Biochemist: Which surface of this Streptomyces peptidoglycan-binding domain-containing protein does the nanobody cover?

Target: MSGPAAPAAAPSSASSTSASATGSTPQATSWRTSDTLRSGDSGPEVTELQQRLAEASLYTGPMDGTYSESVEDAVRAFQRDRHVRGDPRGAYGPNTRRALESETQEP

Starting nanobody: QVQLQESGGGLVQPGGSLRLSCAASGDISSASSTGWYRQSPGKQRELVATILRSGDTLHVYSVKGRFTISRENAKNAWYLQMNSLKPEDTGVYYCHAFFGLGRGSWGQGTQVTVSS

This is the structural model for those sequences.
């Protein structure tokens, strides 16, 4: 019958809510790309940014995945030095990412 | 490839000053970042200050207001003026130049000792 389908259609039901957050989509990894990173952000994309800035001699803080004031200062200096346009100053947008990745190695 | 040599290190009392120089064997005008790192005993090497080709500077928080970095492309050199030195500034200071992907150069290091 269709009764079992109703619980499956209910990722919102009690049993399906306990399972729905984990299995299917968290491992898609599509979330780590395209976002502009800025002060207050955290995650593995910020860790990569910190590593690339360190390679460029712009950052020495912890590789903790936190977009700190030191990260923001480094990004701002990079943008000014490389004449990067189109991103907010101090934010790691697509134009800044393209420029930094072109001169640094993937960590 | 560019070779780097530091000079100006030594022993100084707290509150004193030193001026470090980095001399490069070749043209540094294309180096996007030229800077100074230091390594204290038992710690990892850390960036102290960097000066970009644009003239922009970055200093680690602990040295802001006390250290000044400058760069002379025509002399293939850059400098670290260190004022108000503290015992915690003791370490081996290295100059470094970054020329882009896979192209960085390090000096051999110069000892700075600030003894009370």
């Amino acid at each position: 019958m269709s009764g079992p389908a109703a619980p499956a259609a209910a990722p919102s039901s009690a049993s399906s809510t306990s399972a729905s957050a984990t299995g299917s989509t968290p491992q898609a990894t599509s979330w780590r790309t395209s976002d502009t990173l800025r002060s207050g952000d955290s995650g593995p994309e910020v860790t990569e940014l910190q590593q690339r800035l360190a390679e460029a001699s712009l950052y020495t803080g912890p590789m903790d995945g936190t977009y700190s004031e030191s990260v923001e200062d480094a990004v701002r200096a990079f943008q000014r030095d490389r004449h990067v346009r189109g991103d907010p100053r101090g934010a790691y947008g697509p134009n800044t990412r393209r420029a930094l990745e072109s001169e640094t190695q993937e960590p | 490839q560019v070779q780097l040599q530091e000079s100006g290190g030594g022993l100084v009392q707290p509150g004193g000053s030193l001026r470090l120089s980095c001399a490069a064997s070749g043209d540094i005008s294309s180096a996007s970042s030229t800077g100074w790192y230091r390594q204290s005993p038992g710690k990892q090497r850390e960036l102290v200050a960097t000066i970009l080709r644009s003239g922009d500077t970055l200093h680690v928080y602990s040295v802001k207001g006390r250290f000044t970095i400058s760069r002379e492309n025509a002399k293939n050199a850059w400098y670290l003026q260190m004022n108000s030195l503290k015992p915690e500034d003791t370490g081996v200071y290295y100059c470094h130049a970054f020329f882009g992907l896979g192209r960085g150069s390090w000096g051999q290091g110069t000892q700075v000792t600030v003894s009370s």

Structural biologist: It covers the target's helix ends and loop from E55 to T60, a helical face from D73 to R82, and the area around E103. Numbering is sequential along each chain, with no antibody scheme. All structures and binding changes here are computed, not measured.

Biochemist: The first round is L58→H, in the binder's CDR2. What happens?

Structural biologist: Computed binding drops sharply. The leucine rests against the target's own L58, D73 and A77, and with histidine no reliable pose emerges. A polar ring probably suits that largely nonpolar patch poorly.

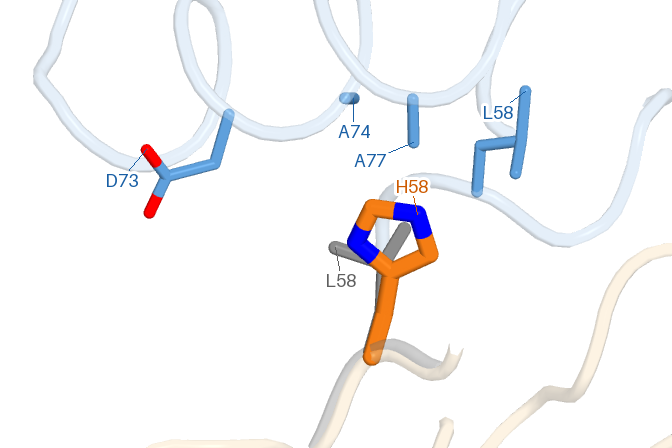
L58→H overlaid on the earlier pose near target L58, D73, A74 and A77, with the old side chain gray, the new orange and the target blue. In every panel, a dashed line is a polar contact in that particular model; only those that persist from model to model count as bonds in the text.

Biochemist: What about T50→R with S54→N, both in CDR2?

Structural biologist: The modelled interaction gets much weaker, and the pose becomes uncertain. Binder T50 only grazes target S57 and L58, while binder S54 hydrogen-bonds to target D81. Arginine may crowd the interface, or asparagine may disturb those bonds.

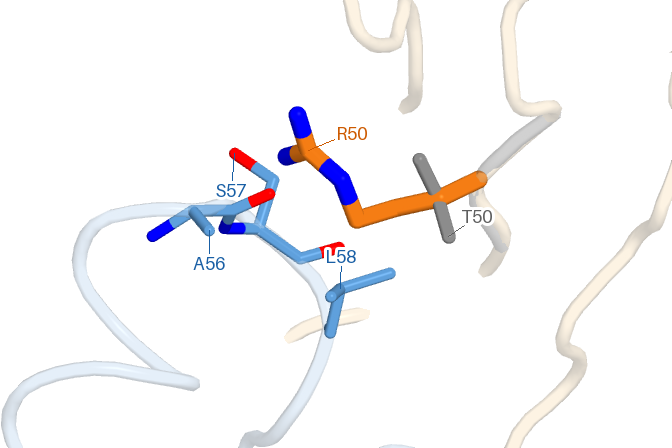
T50→R overlaid on the earlier pose near target A56, S57 and L58.

Biochemist: And L101→G in CDR3?

Structural biologist: That is expected to hurt badly. The leucine leans on target E103 and makes a backbone-to-backbone hydrogen bond with it. Glycine removes the side chain and may loosen the loop, and no dependable pose remains.

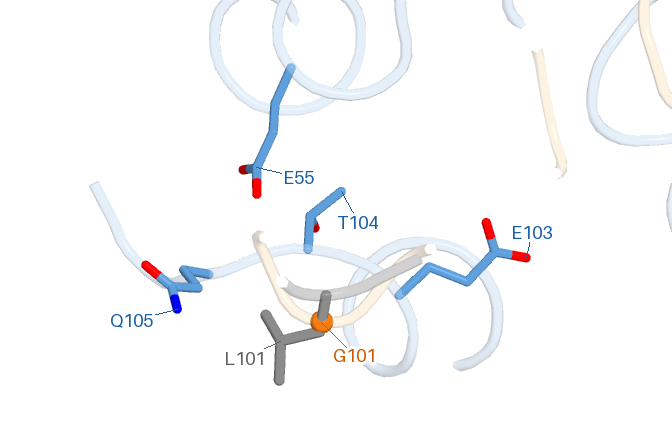
L101→G near target E55, E103, T104 and Q105.

Biochemist: How does S32→D in CDR1 fare?

Structural biologist: Computed binding goes down. The serine hydrogen-bonds to target R82, but the aspartate variant cannot be placed reliably. The target's acidic D81 and E103 nearby may repel it.

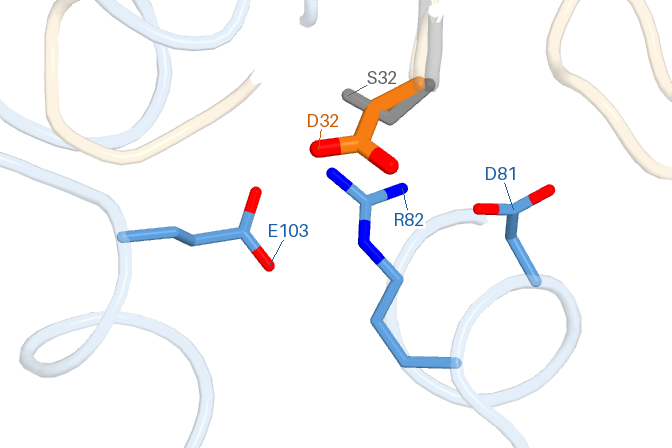
S32→D overlaid on the earlier pose near target D81, R82 and E103.

Biochemist: Next, T50→Y with G100→T in CDR3?

Structural biologist: The modelled interaction weakens greatly, with no trustworthy pose. Binder T50 lightly brushes the target's S57 loop, and binder G100 its E103. Both edits add bulk, possibly where there is little room.

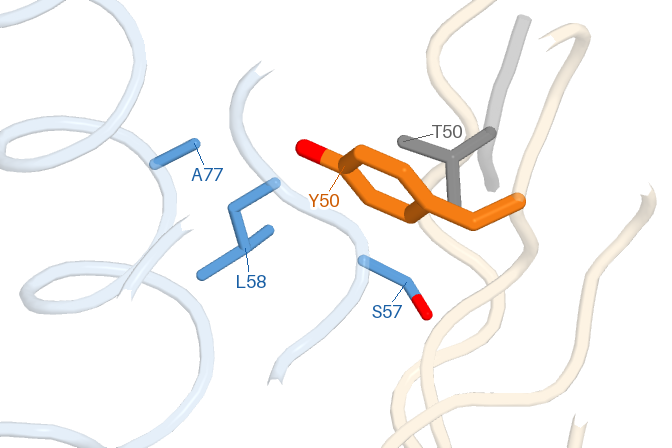
T50→Y near target S57, L58 and A77.

Biochemist: What does D56→E in CDR2 do?

Structural biologist: Computed binding rises a lot, and this becomes the working design. Like aspartate, glutamate lies against target R80 and forms a salt bridge with it, but it also reaches target A77. The extra methylene probably lets the same charge sit more snugly along the helix.

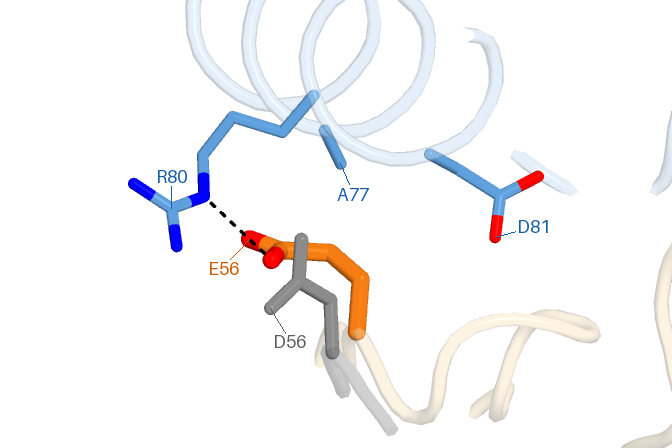
D56→E near target A77, R80 and D81.

Biochemist: On that background, S32→F with R53→Y in CDR2?

Structural biologist: The modelled interaction gets stronger, so both carry forward. In this pose the serine only skims the target, whereas phenylalanine settles against target E103. Tyrosine keeps the arginine's backbone hydrogen bond to target D81, and the binder's framework Y37 and L47 gain contact with target S57. This round cannot divide the credit.

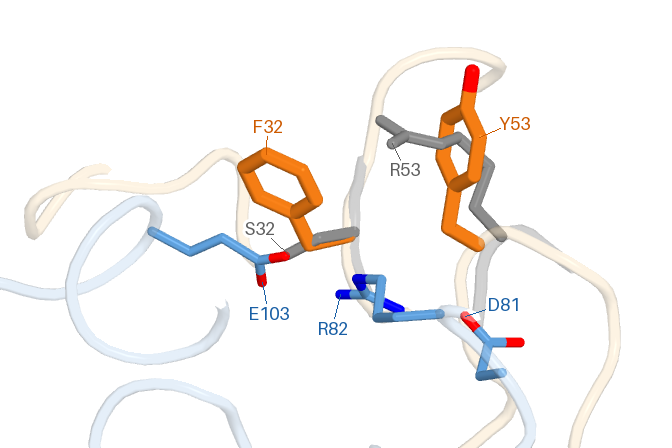
S32→F and R53→Y near target D81, R82 and E103, with the old binder overlaid on the new pose.

Biochemist: Now E56→D together with L101→K?

Structural biologist: Computed binding falls steeply. Aspartate makes a salt bridge to target R80 but loses glutamate's close fit against R80 and D81, and its backbone bond to D81. Lysine keeps leucine's contacts and adds target Q105. Given the earlier single edit at 56, the shorter acid is the likelier cause.

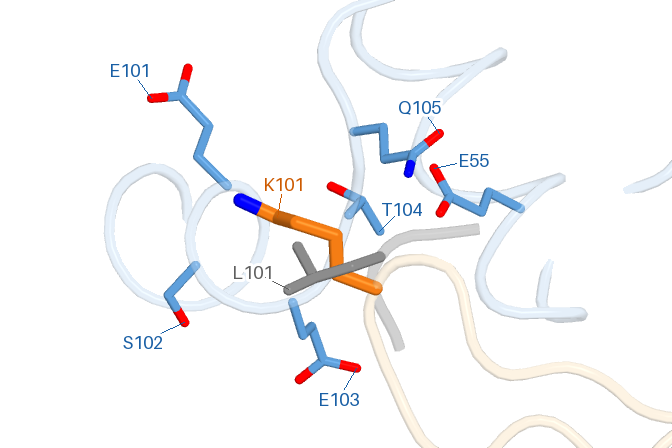
L101→K near target E55 and E101 through Q105.

Biochemist: What of L58→G with G102→S in CDR3?

Structural biologist: They are expected to hurt severely, and the pose is unresolved. Glycine gives up leucine's contacts with target L58, D73, A74 and A77, while serine may disturb binder G102's backbone bond to target E55. Either could be responsible.

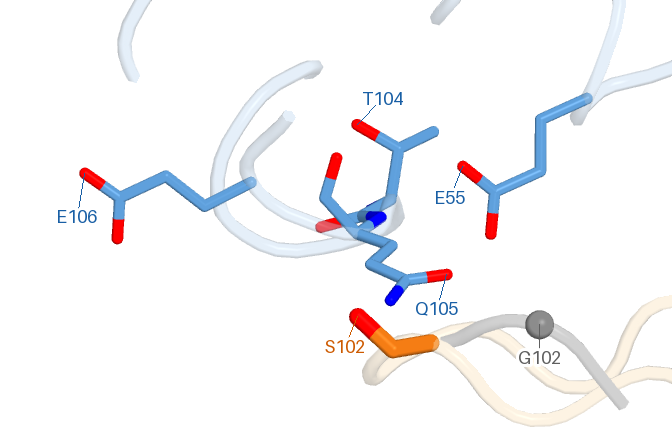
G102→S near target E55, T104, Q105 and E106.

Biochemist: And T34→N in CDR1, paired with L101→K?

Structural biologist: Computed binding goes up, and both join the working design. Lysine keeps the backbone bond to target E103 and extends leucine's contacts with E103 and T104 to S102 and Q105. Its positive charge plausibly suits this acidic area. Binder T50 also gains a hydrogen bond to the target's S57 backbone. Neither residue at 34 touches the target steadily, though an indirect effect is possible.

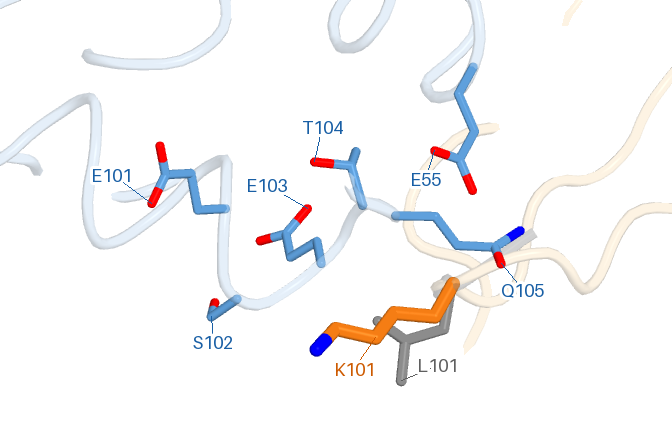
L101→K near target E55 and E101 through Q105.

Biochemist: What does Y53→R do alone?

Structural biologist: It makes the modelled interaction far weaker. Tyrosine's backbone bond to target D81 disappears, leaving arginine scarcely in contact, and binder Y37 loses its fit against target S57 and T60. Tyrosine may help position the loop, though arginine makes that same bond in the starting design.

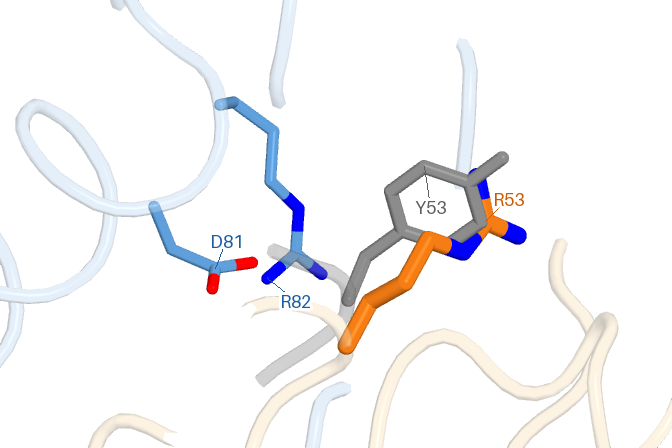
Y53→R near target D81 and R82.

Biochemist: How about L52→M in CDR2 with G102→P?

Structural biologist: Computed binding declines. Methionine keeps leucine's contacts with target L58, A77 and D81. Proline, which has no backbone NH, loses glycine's hydrogen bond to target E55. That looks the likelier cost, and new bonds from binder Y61 to target E69 and D73 apparently do not offset it.

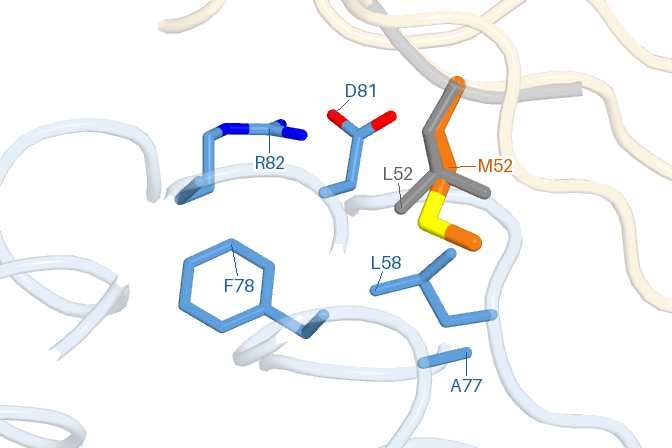
L52→M near target L58, A77, F78, D81 and R82.

Biochemist: Then F32→L with L52→D?

Structural biologist: The pair is expected to hurt greatly, and no clear pose survives. Phenylalanine's ring against target E103 is gone, and a negative charge replaces the leucine lying against target L58, A77 and D81. I suspect the aspartate, so close to another acid, but neither edit is isolated.

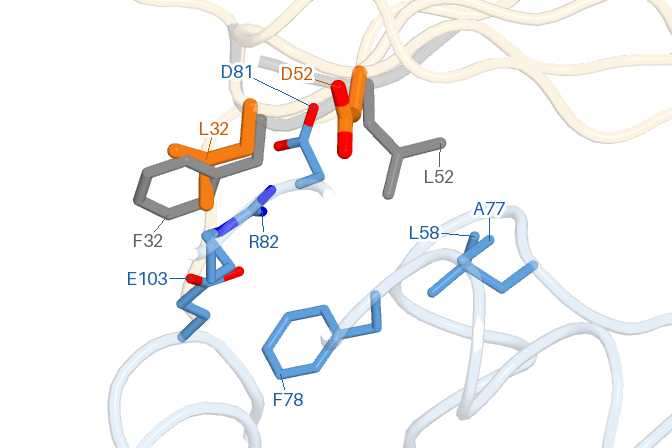
L52→D and F32→L overlaid on the earlier pose near target L58, A77, D81 and E103.

Biochemist: What follows from E56→K?

Structural biologist: Computed binding plunges, and the placement is unreliable. Glutamate forms a salt bridge with target R80, so lysine probably turns attraction into repulsion.

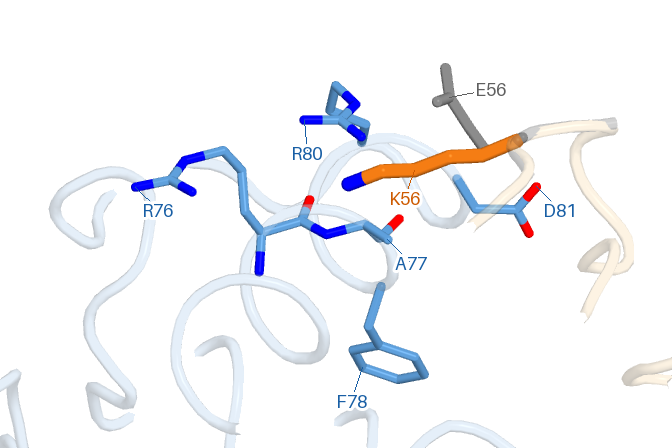
E56→K overlaid on the earlier pose near target R76, A77, R80 and D81.

Biochemist: And Y53→S with G102→L?

Structural biologist: The modelled interaction becomes much weaker. Serine keeps the backbone bond to target D81 and even bonds through its side chain, but binder G55 loses its bond to D81. Leucine trades glycine's bond to target E55 for contact with Q105. The lost backbone bonds may outweigh the gains.

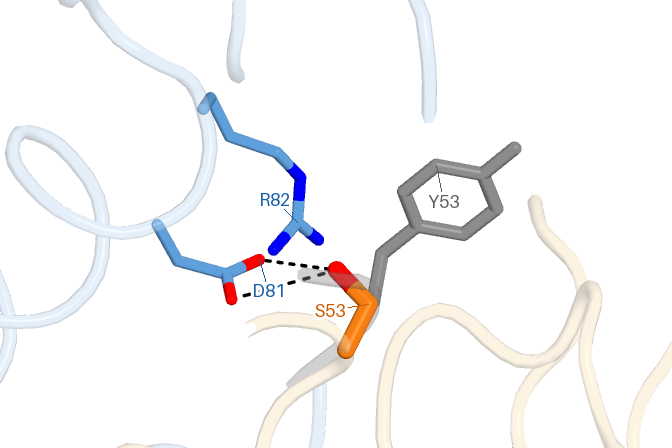
Y53→S near target D81 and R82.

Biochemist: What about G55→S with E56→P, both in CDR2?

Structural biologist: Computed binding goes far down, without a credible pose. Both original residues make backbone bonds to target D81. Proline removes a backbone NH and the charge facing target R80, and serine may strain the turn.

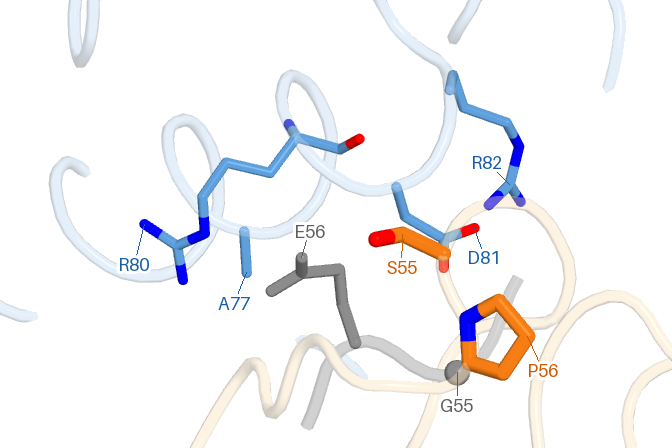
E56→P and G55→S overlaid on the earlier pose near target A77, R80, D81 and R82.

Biochemist: Which design comes out best overall?

Structural biologist: The working design with S32→F, T34→N, R53→Y, D56→E and L101→K. Its computed binding is far above the start, and its interface is predicted with confidence.

Final nanobody: QVQLQESGGGLVQPGGSLRLSCAASGDISSAFSNGWYRQSPGKQRELVATILYSGETLHVYSVKGRFTISRENAKNAWYLQMNSLKPEDTGVYYCHAFFGKGRGSWGQGTQVTVSS

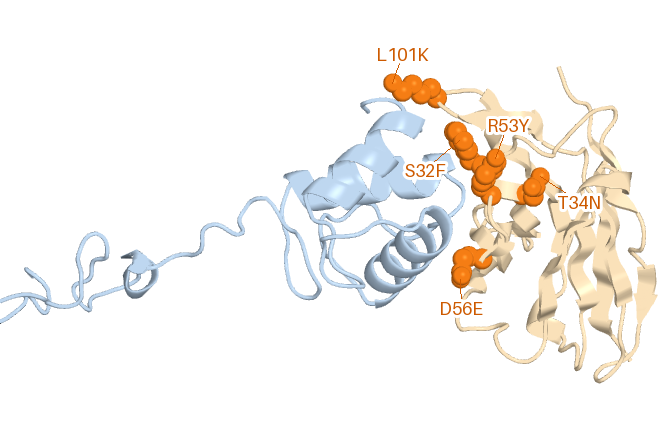
The final complex, with the target pale blue, the binder pale orange and the changed side chains as orange spheres.

Biochemist: So what does this target want from a binder?

Structural biologist: The predictions favor a CDR2 that hugs the target's helix. That means glutamate at binder 56 for target R80, leucines at 52 and 58 around target L58 and A77, and the backbone of binder Y53 through E56 bonded to target D81, with tyrosine preferred to arginine at 53.

The target's S57 loop is held by binder Y37, L47, T50 and H96, with binder S33 and F98 beside target A56. Around target E103, the favored combination is an aromatic ring at binder 32 and a long side chain such as lysine at 101, while glycine at 102 bonds to target E55.

The clearest things to avoid are a shorter acid or a positive charge at binder 56, histidine at 58, aspartate at 32 and glycine at 101. Bulk at 50, charge at 52, and replacing G55 or G102 also look unfavorable, though that evidence comes only from paired edits.